# A minibinder against L-threonylcarbamoyladenylate synthase

The binder covers a surface of L-threonylcarbamoyladenylate synthase formed mainly by helices and loops, where nonpolar side chains lie among charged and polar ones. It is an 85-residue minibinder that meets this surface with its first helix and the preceding loop.

Target sequence: MDIIKKAVSVLMHDGLVVYPTETVYGLGADAFSEEAIRKVYEAKKRPIAMPVSIAVSDRDMLGAVAHIEPWMDGFFEAFLPGPVTVVLPARNCVPEVLTGGTGRIGIRMPAHPFALQLITEFDGPITATSANLHGAKDPQTPDECTITHELLIDGGRLPGTPSTVVDLQKKEIIRSGADIEKVASFLRSL

Starting binder sequence: GPGTFSVRVSIRDPESGRRVDFSQEIILYPEDDELVLSLHIRRALQQFLHKRREEGADSPESVRRAREAFAELYERLQEFSRRLQ

Predicted structure:
């Protein structure tokens, strides 16, 4: 059984998978499983009130977890998949803990073949948070991913540049990161 | 408010000849649409197929029957959901 199939099995059993992205290593759990999500918060020592983003593999999955307005399609065409996290109003299927009670969810469509294959084969959103203790250095190598996990997909050394976080509804950049100049230019053109 | 729906599938296992039952509850809100329903059904299918694989009962015929059964369920729930809106 290849590594992706093993990782899907871990996700199906409420386990934690460390997976590579085009930024840093992420810690993945079934985003619709409150038990798996609890394990993410415990592993990271992350305050329960702090939101955790999710990763999706395609536009249909994106539309199933967030409220989309037609004008946003241009943004998605330009930046997804990619190192951009979009904050959008969450649909009711998204567990409240992931939104930190705000009703808003960060969503990433990672541009990394292993991450996309994992999410596609799992066929559901997974958590998209760095594979480290909360507040610690973002993990760029397998050896740096020391938090609790059942499986690690080795993607080698990753760039380490964080994603740019944008609140698309408010048209605001929340965190500067990869692709920041392109994102800022797009927002000005609206 | 939200409604709780049971996703129930009963499929004849070609290898054993016995019916295999699968059940999962989903919650649908009035504003939920076909994308949300489709995601729920696809996840239910993946959970069913994963369980069959663990049991060594995931022959191509078993997988095909499962996909057909879940597709029929999706169509029925899709029509039901539209009538409630």
């Amino acid at each position: 059984m290849d590594i992706i199939k093993k990782a899907v099995s871990v996700l199906m059993h409420d386990g934690l998978v460390v997976y590579p992205t085009e930024t840093v290593y992420g810690l993945g759990a079934d985003a619709f499983s409150e038990e798996a999500i609890r394990k993410v918060y415990e592993a990271k020592k992350r305050p329960i009130a702090m939101p955790v983003s999710i990763a999706v593999s395609d536009r249909d999955m994106l539309g199933a977890v967030a409220h989309i307005e037609p004008w946003m399609d241009g943004f998605f065409e330009a930046f997804l998949p990619g190192p951009v996290t979009v904050v959008l109003p969450a649909r009711n299927c998204v567990p409240e803990v992931l939104t930190g009670g705000t009703g808003r969810i960060g969503i990433r469509m990672p541009a990394h073949p292993f991450a996309l294959q994992l999410i596609t084969e799992f066929d559901g959103p997974i958590t998209a948070t760095s594979a480290n203790l909360h507040g610690a250095k973002d993990p760029q190598t397998p050896d740096e991913c020391t938090i609790t996990h059942e499986l690690l997909i080795d993607g080698g050394r990753l760039p380490g540049t964080p994603s740019t976080v944008v609140d698309l509804q408010k048209k605001e950049i929340i965190r500067s990161g990869a692709d920041i100049e392109k994102v800022a230019s797009f927002l000005r053109s609206l | 408010g939200p409604g709780t729906f049971s996703v129930r599938v009963s499929i004849r296992d070609p290898e054993s000849g016995r019916r295999v039952d699968f059940s999962q509850e989903i919650i649908l809100y009035p504003e939920d649409d076909e994308l949300v329903l489709s995601l729920h059904i696809r996840r239910a299918l993946q959970q069913f197929l994963h369980k069959r694989r663990e049991e060594g009962a995931d022959s191509p015929e078993s997988v095909r029957r499962a996909r057909e059964a879940f597709a029929e369920l999706y169509e029925r729930l899709q029509e039901f959901s539209r009538r409630l809106q």

At the start, the binder's loop lies against target Arg91 and Asn92. The early turns of its helix cover target Phe32 and Ala64, the middle pairs with target Asp30 and Asp123, and the far end reaches target Ser9, Met12 and His13. All structures and outcomes here are computed predictions, and real binding may differ.

## 1. Q46Y

Under Q46Y, predicted binding to the target is far worse than for the starting design. Binder Gln46, midway along the first helix, rests against target Asp123, whereas the tyrosine variant has no reliably modelled position on the target. A rigid aromatic ring may fit poorly where a flexible amide lies beside a carboxylate. Gln46 stays.

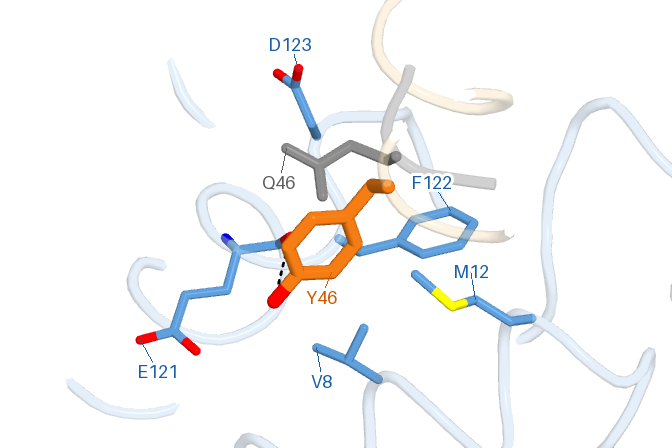
Q46Y near target Met12, Phe122 and Asp123, with the old side chain in gray, the new one in orange and target residues in blue. In every panel, a dashed line is a polar contact in that particular model; only those that persist from model to model count as bonds in the text.

## 2. E54Q

Once E54Q is made, the modelled interaction with the target is severely undermined. Binder Glu54, at the far end of the contact helix, hydrogen-bonds to target His13, and with glutamine the arrangement of the complex becomes uncertain. Glutamine has nearly the same shape and can also form hydrogen bonds, which suggests that the negative charge matters. The mutation is dropped.

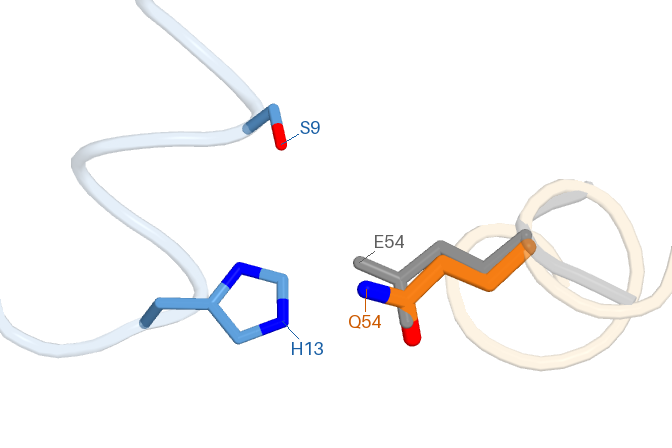
E54Q, with the variant superimposed on the earlier design's pose, beside target Ser9 and His13.

## 3. E31L

Versus the best design so far, the E31L variant is predicted to bind much worse. Binder Glu31 sits in the loop and hydrogen-bonds to target Asn92. A leucine side chain cannot make that bond, and no convincing complex emerges for the variant. Losing a polar partner for the target's amide is a plausible cause, and Glu31 is retained.

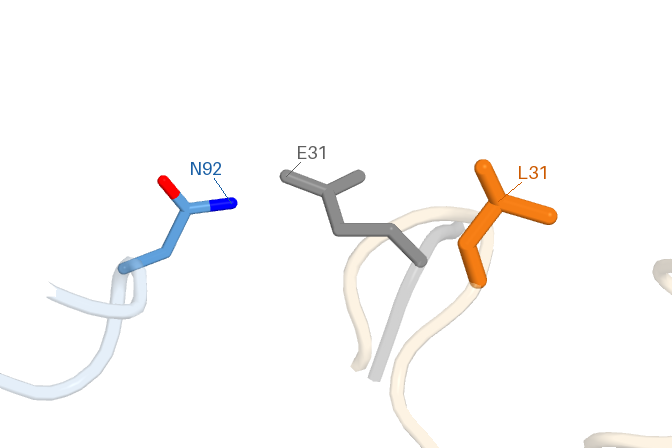
E31L beside target Asn92.

## 4. L35E, Q47R and E54D

Should the binder carry L35E, Q47R and E54D, its affinity for the target is expected to fall steeply. All three lie in the first helix. Beforehand, binder Leu35 nestles against target Asp60, Gly63 and Ala64, binder Gln47 grazes target Met12, and binder Glu54 bonds to target His13. Afterward, the binder cannot be placed with confidence.

Glutamate at position 35 would bring negative charge close to target Asp60, and the shorter aspartate at 54 might not reach its partner. The round cannot assign the loss to any one mutation, and the starting design remains the best so far.

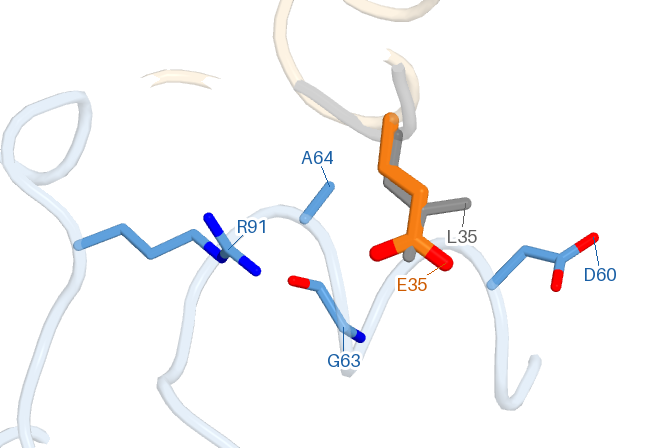
L35E among target Asp60, Gly63, Ala64 and Arg91.

## 5. H50T

Once H50T is introduced, the design becomes a weaker binder in the prediction. The ring of binder His50 lies across Ser9, Met12 and His13 on a target helix. With threonine, the binding mode is poorly defined, perhaps because a short, branched side chain cannot cover the same area. His50 is kept.

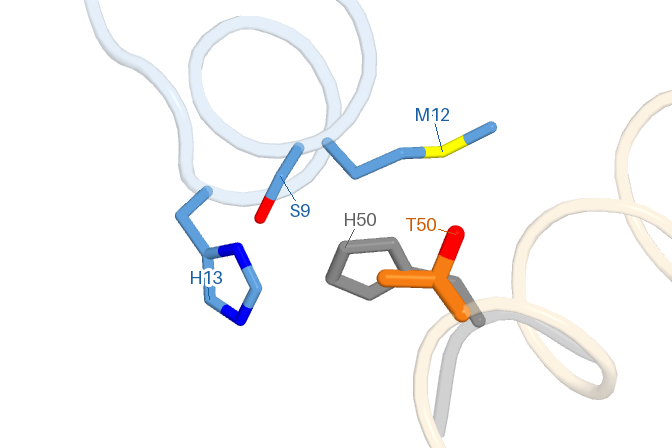
H50T opposite target Ser9, Met12 and His13.

## 6. Q47R

If the binder is given Q47R alone, it is predicted to bind the target better. Where binder Gln47 only brushes target Met12, Arg47 packs against it and forms a salt bridge with target Asp30. The gain may come from fuller contact with the methionine by a side chain whose polar end suits the nearby acid.

Q47R is carried forward. Its effect in isolation suggests that the loss in round 4 stems from L35E, E54D or both.

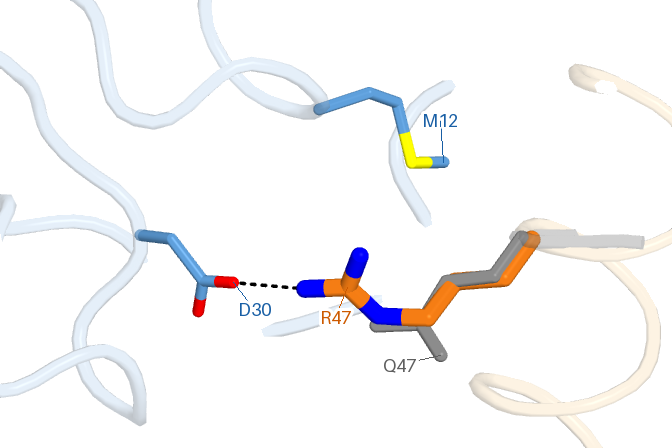
Q47R with target Met12 and Asp30.

## 7. R8E

Under R8E, computed binding to the target is far better. Binder position 8 lies in the first strand, and neither arginine nor glutamate there makes a lasting contact with the target, so the contacts do not explain the gain. Reversing the charge might affect the binder's own fold or its overall electrostatics. R8E joins Q47R in the best design so far.

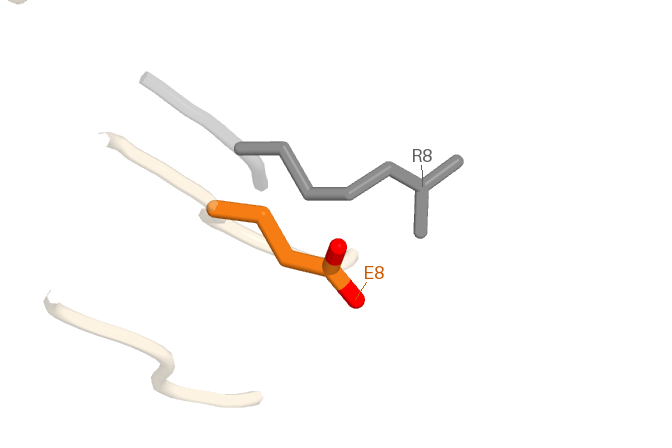
R8E, with no target residue close enough to be drawn.

## 8. S6T, L45F and L77M

Once S6T, L45F and L77M are made, the predicted interaction with the target is strengthened. These positions lie in the binder's first strand, first helix and second helix, respectively, and none steadily touches the target before or after.

Elsewhere, binder Leu39 adds target Pro125 to its existing contacts with Phe32 and Ala64. Repacking within the binder may adjust how the contact helix sits, although no individual mutation can be credited. All three are carried forward.

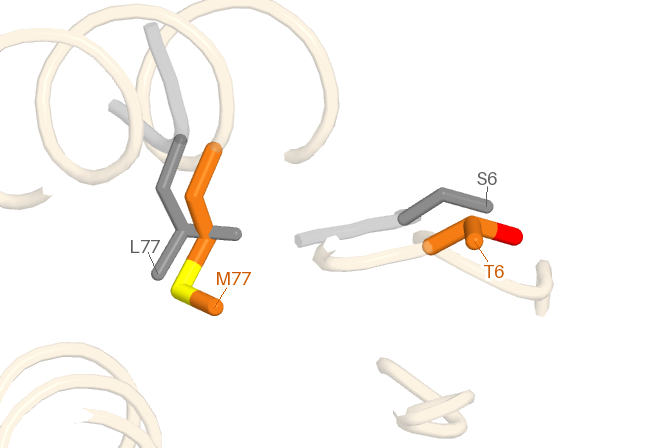
S6T and L77M, with no target residue near enough to be shown.

## 9. L39R

Versus the best design so far, the L39R variant is expected to bind far worse. Binder Leu39, in the first helix, occupies a nonpolar patch formed by target Phe32, Ala64 and Pro125. The arginine variant yields no dependable complex. Its longer side chain probably fits poorly, and its charge would be costly to bury there. Leu39 stays.

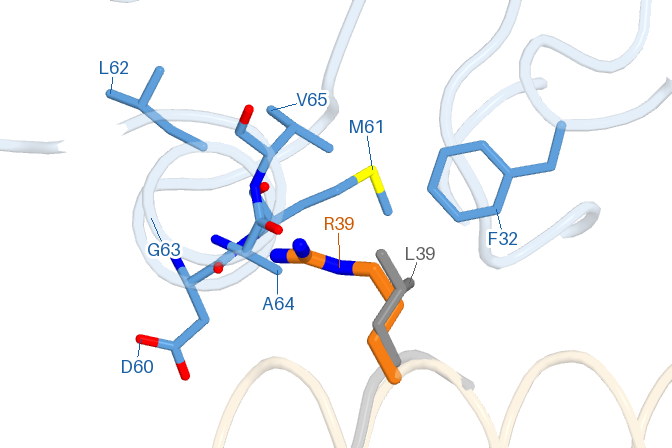
L39R, with the variant superimposed on the earlier design's pose, near target Phe32, Asp60, Ala64 and Val65.

## 10. E31D

Should the binder carry E31D, its predicted affinity for the target holds roughly steady. Binder Asp31 keeps the hydrogen bond that Glu31 makes to target Asn92. Taken with E31L, this suggests that the loop needs a polar partner for the asparagine but can absorb a small change in length. With no clear gain, the design keeps Glu31.

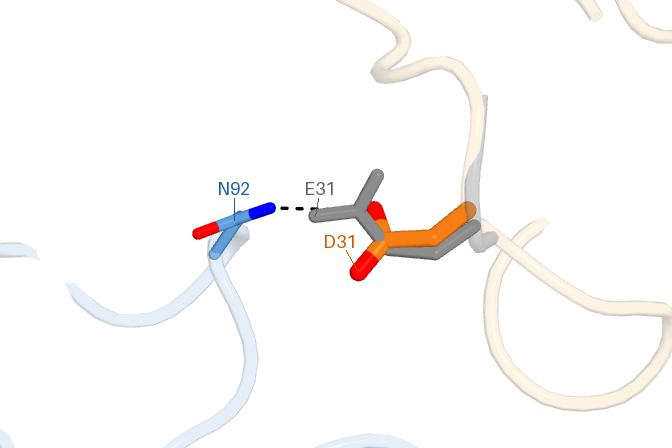
E31D beside target Asn92.

## 11. R47H

Once R47H is introduced, the design is modelled as neither a clearly tighter nor a clearly weaker binder. In the best design so far, binder Arg47 lies against target Met12, hydrogen-bonds to its backbone and forms a salt bridge with target Asp30. His47 retains only the packing against Met12. The salt bridge therefore appears dispensable, at least when a polar ring takes the arginine's place. Arg47 is retained.

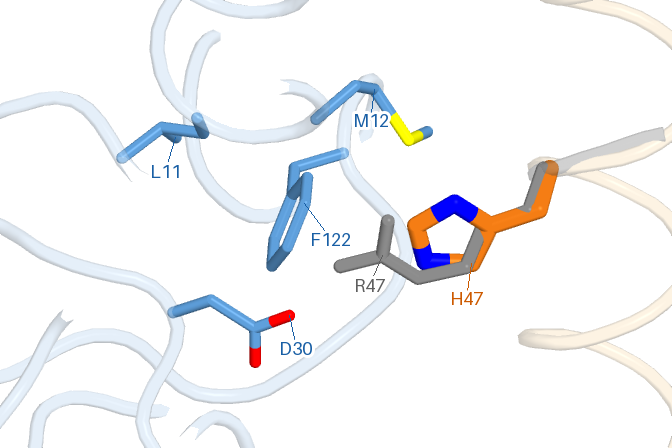
R47H among target Leu11, Met12, Asp30 and Phe122.

## 12. Q46F

If the binder is given Q46F, it is expected to bind the target much worse. The contact between binder Gln46 and target Asp123 gives way to a complex too uncertain to interpret. Phenylalanine and tyrosine both fare badly, so their shared bulky ring is a likelier cause than the tyrosine hydroxyl. The mutation is set aside.

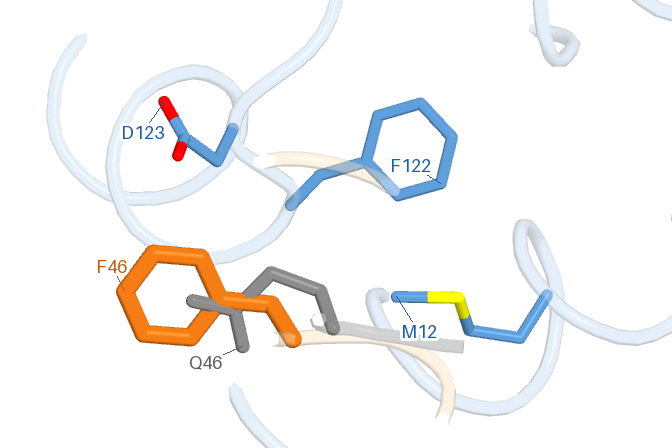
Q46F near target Met12, Phe122 and Asp123.

## 13. R47L

Under R47L, predicted binding to the target is worse. Binder Leu47 still touches target Met12, but loses the hydrogen bond to its backbone and the salt bridge to target Asp30. Histidine gives up the same interactions without a clear penalty, so the contacts alone do not explain the difference. A wholly nonpolar side chain may be less welcome near the target's carboxylate. Arg47 stays.

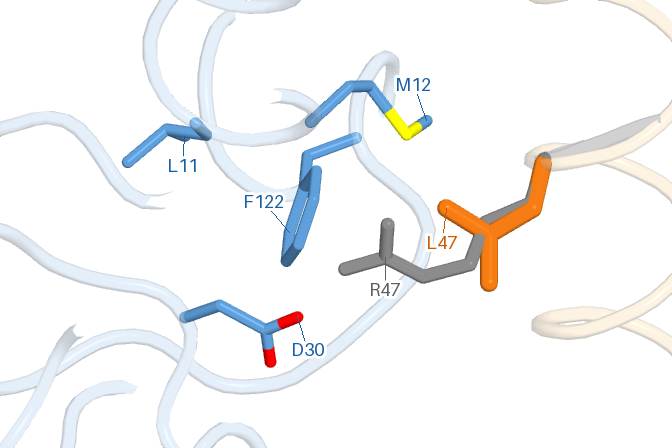
R47L among target Leu11, Met12, Asp30 and Phe122.

## 14. L39I

Once L39I is made, the computed interaction with the target is greatly weakened. Binder Ile39 still meets target Phe32 and Ala64 but no longer reaches Pro125. Isoleucine matches leucine in size and is similarly hydrophobic, yet it branches closer to the backbone. The patch thus seems to select for shape, and isoleucine's lower preference for helices may add to the cost. Leu39 is kept.

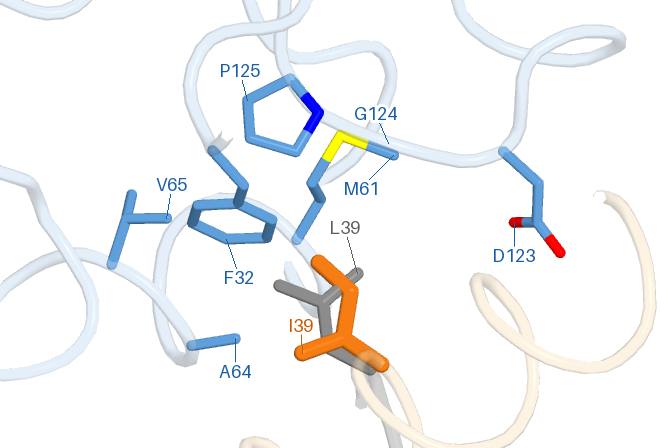
L39I with target Phe32, Ala64, Pro125 and their neighbours.

## 15. H50W

Versus the best design so far, the H50W variant is predicted to bind about equally well. At this stage, binder His50 hydrogen-bonds to target Ser9 and lies against Ser9 and Met12. Trp50 loses the bond but extends the packing to target Lys5 and Val8. The broader contact may offset the lost bond, and the contrast with threonine suggests that a flat ring suits this site. His50 remains.

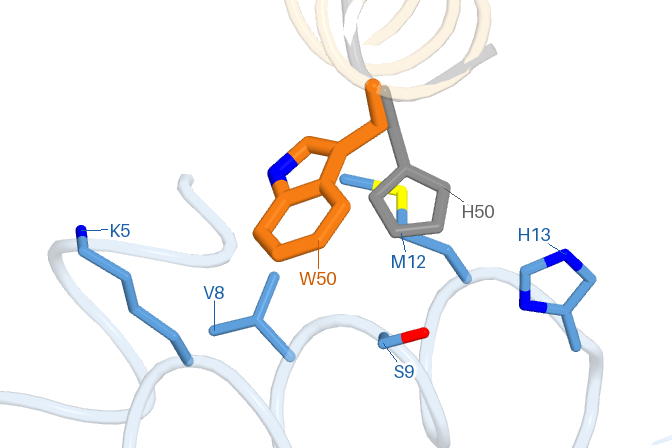
H50W opposite target Lys5, Val8, Ser9, Met12 and His13.

## 16. L39V

Should the binder carry L39V, its modelled affinity for the target falls sharply. Binder Leu39 spans target Phe32, Ala64 and Pro125, whereas the valine variant finds no well-defined position on the target. Valine branches near the backbone as isoleucine does and is smaller still, so it probably cannot fill the patch. The mutation is not adopted.

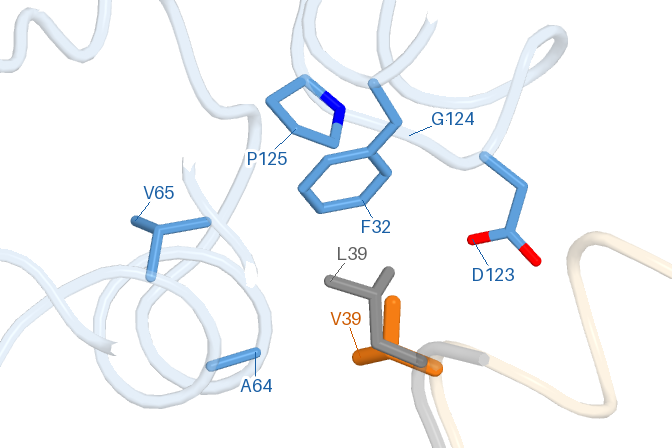
L39V near target Phe32, Ala64, Val65 and Pro125.

## The resulting design and what the target favors

The best design overall is the one from round 8, which carries S6T, R8E, L45F, Q47R and L77M. It is predicted to bind far better than the starting design, and its interface is modelled with confidence.

Final binder sequence: GPGTFTVEVSIRDPESGRRVDFSQEIILYPEDDELVLSLHIRRAFQRFLHKRREEGADSPESVRRAREAFAELYERMQEFSRRLQ

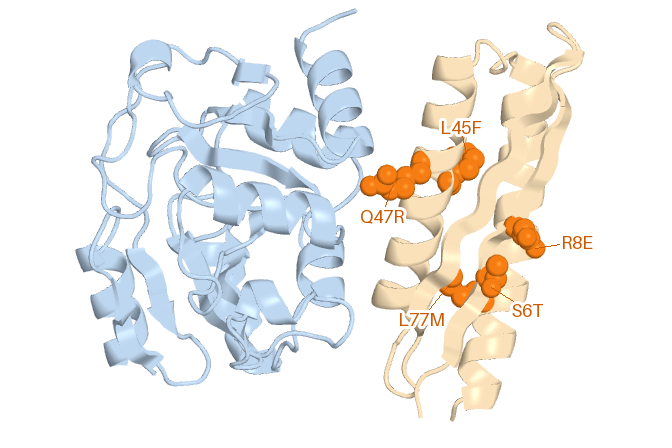
The whole final complex, with the target in pale blue, the binder in pale orange and the side chains that differ from the start as orange spheres.

The predictions favor a helix with a closely fitted nonpolar anchor. Binder Leu39 covers target Phe32, Ala64 and Pro125, with binder Leu35 and Val36 packed alongside. Around them, binder Asp33, Arg42 and Arg43 form salt bridges with target Arg91, Asp123 and Asp30, respectively, although no round tests these pairs.

Elsewhere on the binder, the predictions favor glutamate or aspartate at 31 for target Asn92, glutamine at 46 beside target Asp123, and arginine or histidine at 47 against target Met12. They also favor a histidine or tryptophan ring at 50 and a charged glutamate at 54 for target His13. Away from the interface, they favor binder Glu8 and the combination of Thr6, Phe45 and Met77.

The changes to avoid, by the same predictions, are arginine, isoleucine or valine at 39, an aromatic ring at 46, leucine at 31 or 47, threonine at 50 and a neutral amide at 54.